The binder covers a helical face of a bacterial PhoU domain-containing protein. Leucine and valine side chains form a greasy patch there, bordered by polar and charged residues. The binder itself is a helical miniprotein of 76 residues.

Target sequence: MFRQLLSLWNRDDLLRQAFKDTSEMLKIAKDFFCRAAAPLFVGQPADKDAIYATDRLINKYEIETRRKVLEHLSISPQQDTTAVLVLTTIAVDIERLGDYSKNFFELWELYGQSFGHAPVIDKLRTVNGNVERMFNLTIDSFESADADIAHQILETHIENSKICESVIAEMVVEEEASLGLTCNQRVLVALASRYLKRISAHLKNVASSVVNPFDRIGFKPDVDENSPEDIDD

Starting binder: GESKMEKEIEKLVEVIKESQYYDLVISLIKEGKITKDMSKSEIYSKIKKYGKENGYNSKEDWNMMFLIIMLVLDFL

This is the structural model for those sequences.
Amino acid sequence: MFRQLLSLWNRDDLLRQAFKDTSEMLKIAKDFFCRAAAPLFVGQPADKDAIYATDRLINKYEIETRRKVLEHLSISPQQDTTAVLVLTTIAVDIERLGDYSKNFFELWELYGQSFGHAPVIDKLRTVNGNVERMFNLTIDSFESADADIAHQILETHIENSKICESVIAEMVVEEEASLGLTCNQRVLVALASRYLKRISAHLKNVASSVVNPFDRIGFKPDVDENSPEDIDD
Amino acid sequence: GESKMEKEIEKLVEVIKESQYYDLVISLIKEGKITKDMSKSEIYSKIKKYGKENGYNSKEDWNMMFLIIMLVLDFL
């Protein structure tokens, strides 16, 4: 269970440093998402150089986490494998949160405008608000091993997935069905919807490790736990 | 769910066919001039090159072709 892994992560200097780096990485990823999404949703420009510097910082944290857990296994190889694998998996999910946040910023940079007001855009704003709350809940759940908080994250992802799928479905409705969007604007909305769904899914993946980390992520033969596509769908 | 999502994506591609950029974008992908494993920088360079050859000379044209390509490749 994640609470037992939390005890292991806090006993050893290298594992404690890796856990602390992962927690900091997640906090950085939250701030990054908020800044990367703000240009499209609220019209607040973001500095391109700062965005790409933060993306590189997240990638550096992932590399350092891998180095620390590998170094730990070189010293204590057999009792801590699950703890190392769980942290490594979570660090990958956080790196992907960074990648999709950068991709979201690039939508604004390439499109050159913020979102206006339309019912379909309000749906994306709802998902954006849910994702910001999910980041906070994920940080809390990761640090506290709170399964009830993790369950709320899983439920919120189900809601986000349905909204994002509804947005895609609306993009294919005839023009008289009240989108009022050019073909080019539909491309932008579709990409934004897919990126938000993937950000939500990676937060759900971090939360799923809190609920049943070693029974579901470990070396047991369970194909469903080892499939990223199963996690997303 | 997943099959329904794939069908909605196919319909979105049909809507994109109305884009002025569609024929060029699809030809670049079909001919292997743009592939999923290329970097974003390399894809953008090819968009500029082939866009200019086909009368698309503005940054706005290239940016929009890039977004369409990112969407199409995302489903491949």

In the starting model, the binder's fourth helix lays M64, F66, L67, I68, M70 and L71 across a patch that includes the target's L110, V187, A190 and L191. The binder's D74 and F75 meet the target's R194, its first helix runs past the target's I168, V172 and R186, and K40 on its third helix reaches the target's N103 and E106.

All structures and binding changes here are computed, and none has been confirmed by measurement. Each design alters the parent sequence, meaning the best one so far, and is compared with it.

## Design 1: K40→S

K40→S in the binder is expected to lower affinity sharply. The parent's lysine hydrogen-bonds to the target's N103 and forms a salt bridge with E106. Serine is uncharged and much shorter, so it probably cannot replace those links, though the variant gives no reliable pose to inspect.

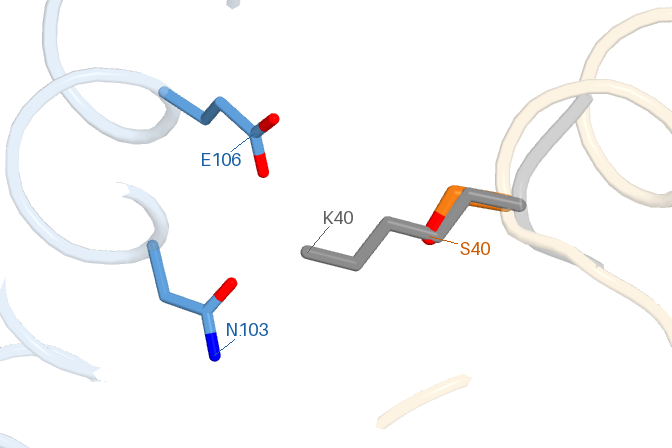
K40→S laid onto the parent's pose near target N103 and E106, with the old side chain gray, the new one orange and target residues blue. Throughout, dashed lines are the polar contacts of just the one model drawn; the description keeps to bonds found in a majority of the models.

## Design 2: S19→R/L67→M

For S19→R/L67→M, the predicted change in binding is a large decrease. The binder's S19, in a loop, only grazes the target's C183 and N184, while L67 on the fourth helix rests against L110 and L191. No convincing complex emerges. A bulky arginine could crowd the loop, or flexible methionine could fill the leucine's space poorly, but the pair cannot be separated here.

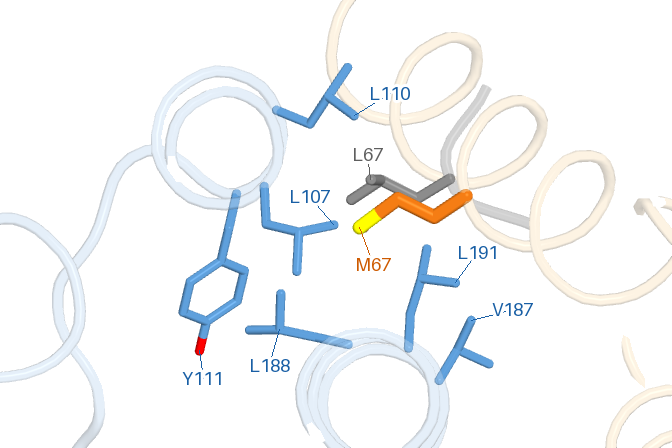
L67→M with target L107, L110, Y111, V187, L188 and L191.

## Design 3: K40→I

With K40→I in place, the modelled binder falls far short of the parent sequence. Again there is no dependable pose. Isoleucine offers more bulk than serine, but neither can hydrogen-bond to the target's N103 from that distance while also pairing with E106. That points to lysine's long reach and charged tip as the useful features.

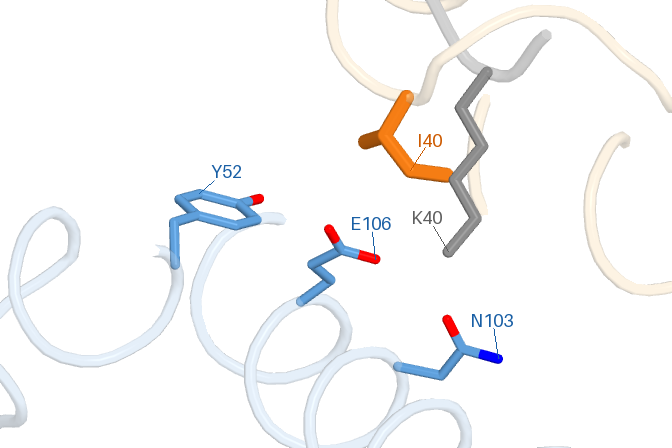
K40→I with target Y52, N103 and E106.

## Design 4: M70→N/D74→A

As long as M70→N/D74→A is included, the binder is predicted to trail the parent sequence badly. On the fourth helix, M70 had touched the target's L191, and D74 had formed salt bridges with R194 and R198. Neither replacement keeps a stable contact. The binder's K40 also loses its bond to N103, and I68 and L71 lose some packing, although V15 picks up V172. Hydrophobic contact and charge pairing go together, so their shares of the loss are unclear.

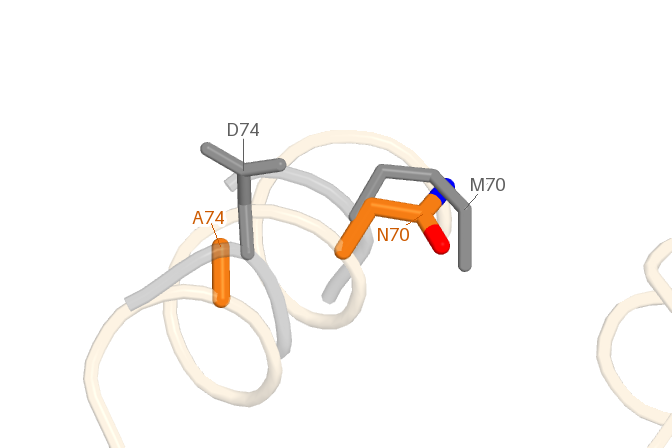
M70→N/D74→A with the old binder laid onto the new pose and no target residue close enough to draw.

## Design 5: N63→F

The N63→F change severely compromises predicted affinity. Asparagine at this fourth-helix position lies against the target's L110 and hydrogen-bonds to its backbone. A phenyl ring might seem a natural neighbor for leucine, but it cannot make that bond and needs more room. Either could explain the result, since the variant cannot be placed on the target with any certainty.

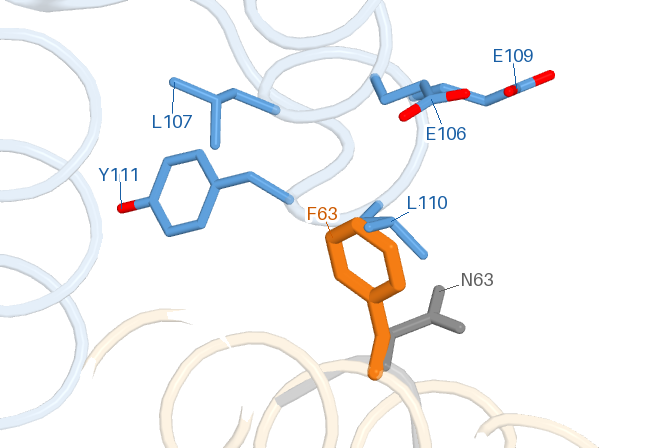
N63→F laid onto the parent's pose beside target E106, L107, E109, L110 and Y111.

## Design 6: E8→Q/K40→L

E8→Q/K40→L comes out as strongly unfavorable for computed binding. The binder adopts a different pose. E8, on the first helix, had only brushed the target's I168, A169 and V172, whereas Q8 hydrogen-bonds to S166. L40 settles against the target's E106, L107 and Y195 in place of lysine's polar links. The new contacts evidently do not compensate, which fits the other replacements of K40, although E8→Q may contribute.

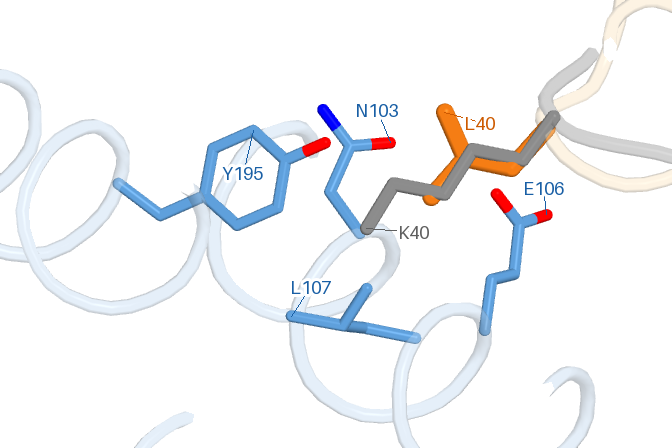
K40→L with target N103, E106, L107 and Y195, the old binder laid onto the new pose.

## Design 7: L67→V

L67→V is expected to weaken binding greatly. The binder's leucine spans the target's L110 and L191, and with valine no trustworthy pose is found. Valine is also hydrophobic, but it is shorter and less comfortable in a helix. The likely lesson is that this position needs the right reach and shape as well as a nonpolar surface.

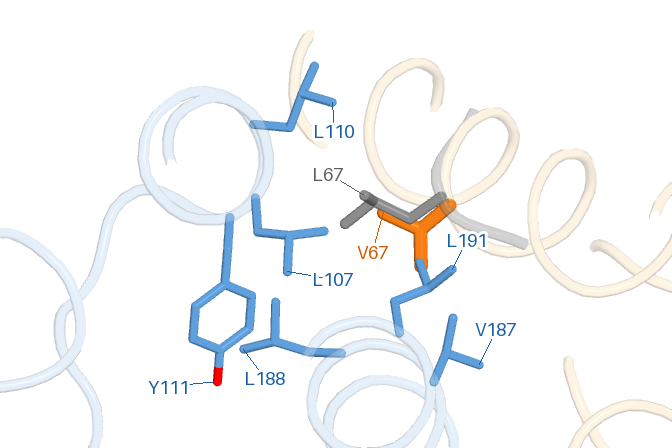
L67→V laid onto the parent's pose among target L107, L110, Y111, V187, L188 and L191.

## Design 8: V15→I

For V15→I, the predicted change in binding is an increase. Valine on the first helix touched the target's R186, and isoleucine keeps that contact while reaching M171, V172 and V187. Elsewhere, the binder's E8 gains a salt bridge with R194, E14 meets V172, and L67 meets L107. The extra carbon seems to fill spare hydrophobic room and help seat the helix. This design becomes the parent sequence.

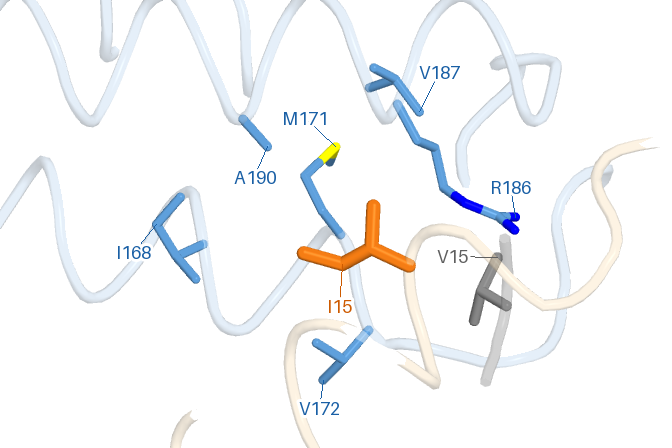
V15→I with target I168, M171, V172, R186, V187 and A190.

## Design 9: D74→E

With D74→E in place, the binder appears in the model to roughly match the parent sequence. Glutamate retains the salt bridges to the target's R194 and R198, along with the packing and backbone hydrogen bond involving R194, and adds a contact with Y195. Long, flexible arginines can presumably accommodate either acid. With no clear gain, the parent keeps D74.

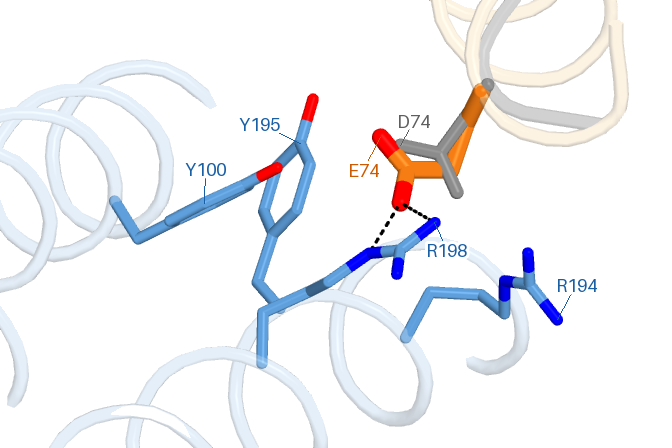
D74→E with target Y100, R194, Y195 and R198.

## Design 10: M70→K

As long as M70→K is included, the binder is predicted to underperform the parent sequence. Lysine gives up methionine's contact with the target's L191 for a salt bridge with E106, and the pose moves. The binder's first helix gains contacts with I168, A190 and K197, but K40 loses N103, L67 loses Y111 and L71 loses V187. The new charge pair apparently comes at the cost of the fourth helix's hydrophobic fit.

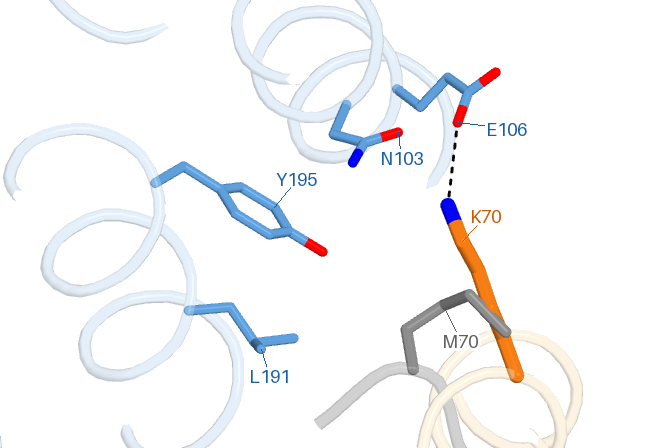
M70→K with target N103, E106, L191 and Y195.

## Design 11: E14→K/E60→K

The E14→K/E60→K pair boosts predicted affinity. Position 14 on the first helix lies against the target's V172 before and after, and position 60 on the fourth helix has no lasting target contact in either form, so the contacts do not explain the gain. Trading acids for lysines makes the binder more positive, which might suit nearby acidic target residues, but neither change is tested alone. Both join I15 in the new parent sequence.

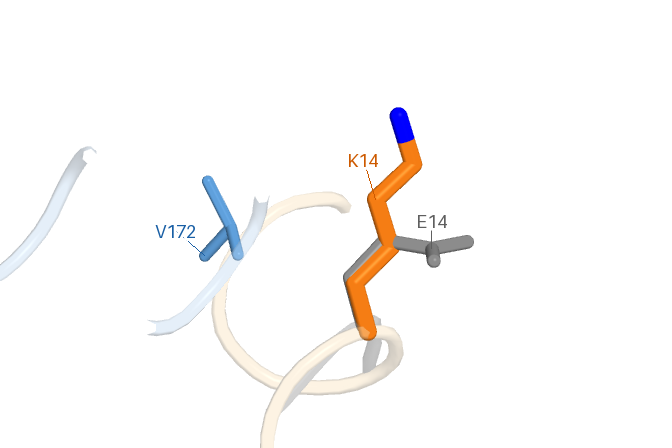
E14→K beside target V172.

## Design 12: F75→Q

F75→Q is computed to be very unfavorable for binding. The phenyl ring at the end of the fourth helix lies against the target's R194. Glutamine hydrogen-bonds to that arginine instead, but the binder shifts and D74 loses its backbone hydrogen bond to R194. An aromatic face is a good partner for arginine's flat, charged group, and it may steady this end of the helix better than an exposed hydrogen bond can.

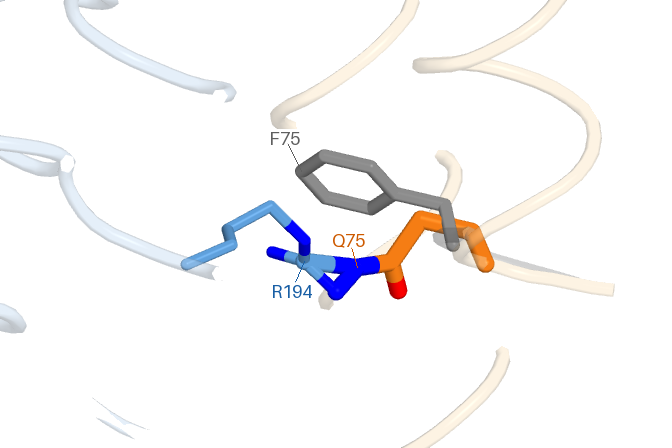
F75→Q beside target R194.

## Design 13: I15→V

I15→V is expected to lower affinity for the target. In this parent, isoleucine touches the target's M171, V172 and V187, while valine touches V172 and R186. The binder's E8 loses its salt bridge with R194, K14 leaves V172, and L67 leaves L107. This largely mirrors design 8 and supports the value of the larger side chain even with the new lysines present. I15 stays.

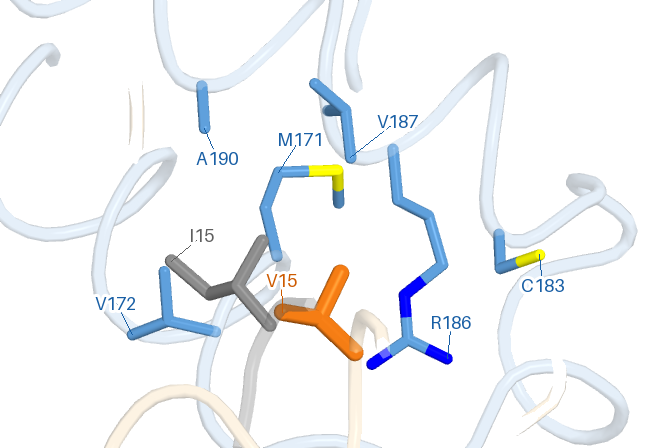
I15→V with target M171, V172, C183, R186, V187 and A190.

## Design 14: K40→I/F75→L

For K40→I/F75→L, the predicted change in binding is a steep drop. The changes remove the lysine that links to the target's N103 and E106 and the ring that covers R194, and the model finds no credible arrangement. K40→I was already very costly alone on the starting sequence, so this says little about leucine at position 75.

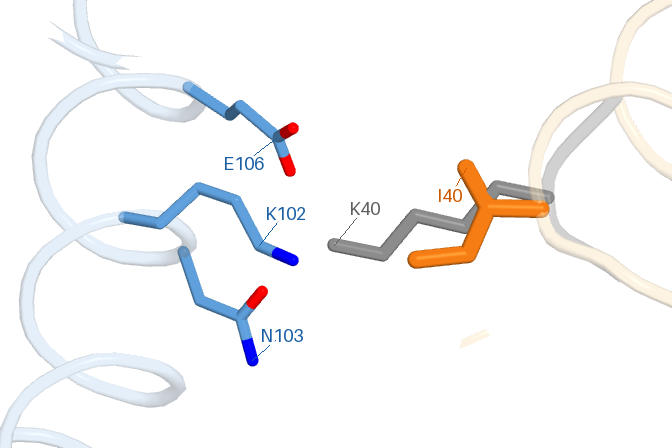
K40→I laid onto the parent's pose near target K102, N103 and E106.

## Design 15: D74→A

With D74→A in place, the modelled binder does far worse than the parent sequence. Alanine still touches the target's R194 and keeps the backbone hydrogen bond, but the salt bridges to R194 and R198 disappear, as does the one from the binder's E8 to R194. Since glutamate is tolerated here, negative charge looks like the key feature. This loss could also account for much of design 4's result.

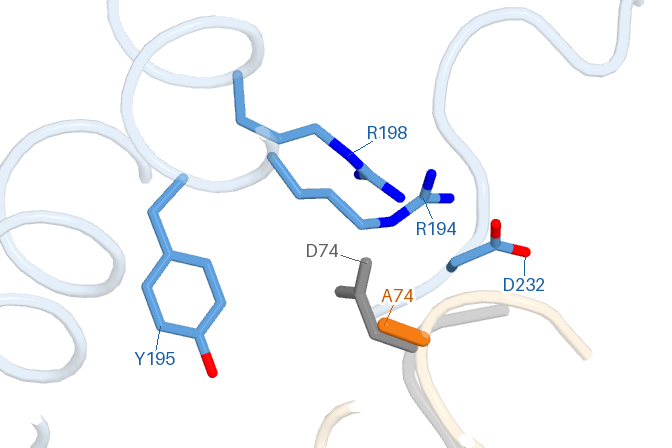
D74→A with target R194, Y195, R198 and D232.

## Design 16: K14→D/F75→L

As long as K14→D/F75→L is included, the binder is predicted to fall well below the parent sequence. D14 still touches the target's V172, but L75 makes only glancing contact with R194. The binder's K4 and E8 gain salt bridges to E165 and K197, and E8 meets I168, while L67, M70 and L71 lose Y111, L191 and V187, respectively. Losing the ring and restoring an acid at position 14 are both plausible causes, and their effects are not separated.

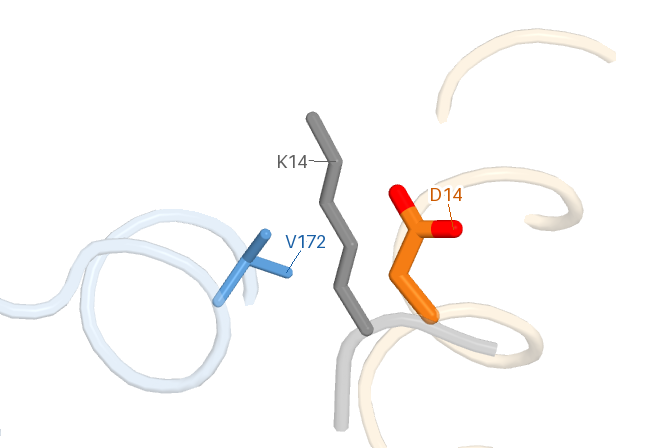
K14→D beside target V172.

## What this target wants

The best design overall is design 11, which carries E14→K/V15→I/E60→K relative to the start. It is predicted to bind far better than the starting binder, and its modelled interface is a confident one.

Its sequence: GESKMEKEIEKLVKIIKESQYYDLVISLIKEGKITKDMSKSEIYSKIKKYGKENGYNSKKDWNMMFLIIMLVLDFL

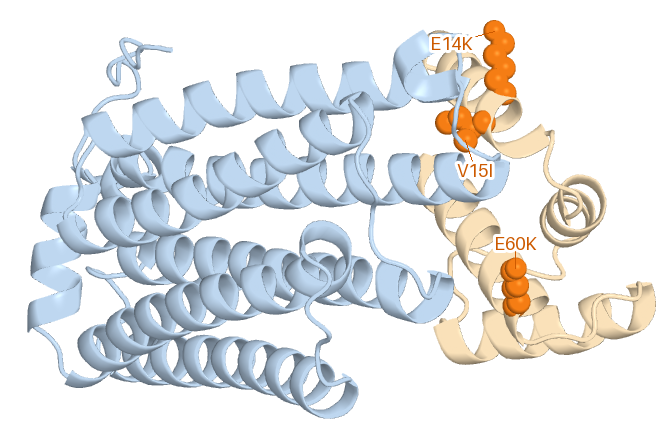
The whole final complex, with the target pale blue, the binder pale orange and side chains that differ from the start as orange spheres.

The predictions favor a closely fitted hydrophobic center on the binder's fourth helix, with leucine at 67 and methionine at 70 against the target's patch around L110 and L191. The binder's M64, F66, I68 and L71 complete that surface, though they were never varied. On the first helix, isoleucine at 15 is preferred to valine for reaching the target's M171 and V187.

Around that center, the models favor lysine at binder position 40 for the target's N103 and E106, asparagine at 63 for the L110 backbone, either acid at 74 for R194 and R198, and phenylalanine at 75 against R194. Lysines at 14 and 60 are favored as a pair, for reasons that remain uncertain.

The changes to avoid, on these predictions, are removing the charge at 40 or 74, shortening 15 or 67, putting a bulky ring at 63, and trading the packing at 70 or 75 for a polar contact. A new hydrogen bond or salt bridge is not expected to help if it disturbs the fit that is already there.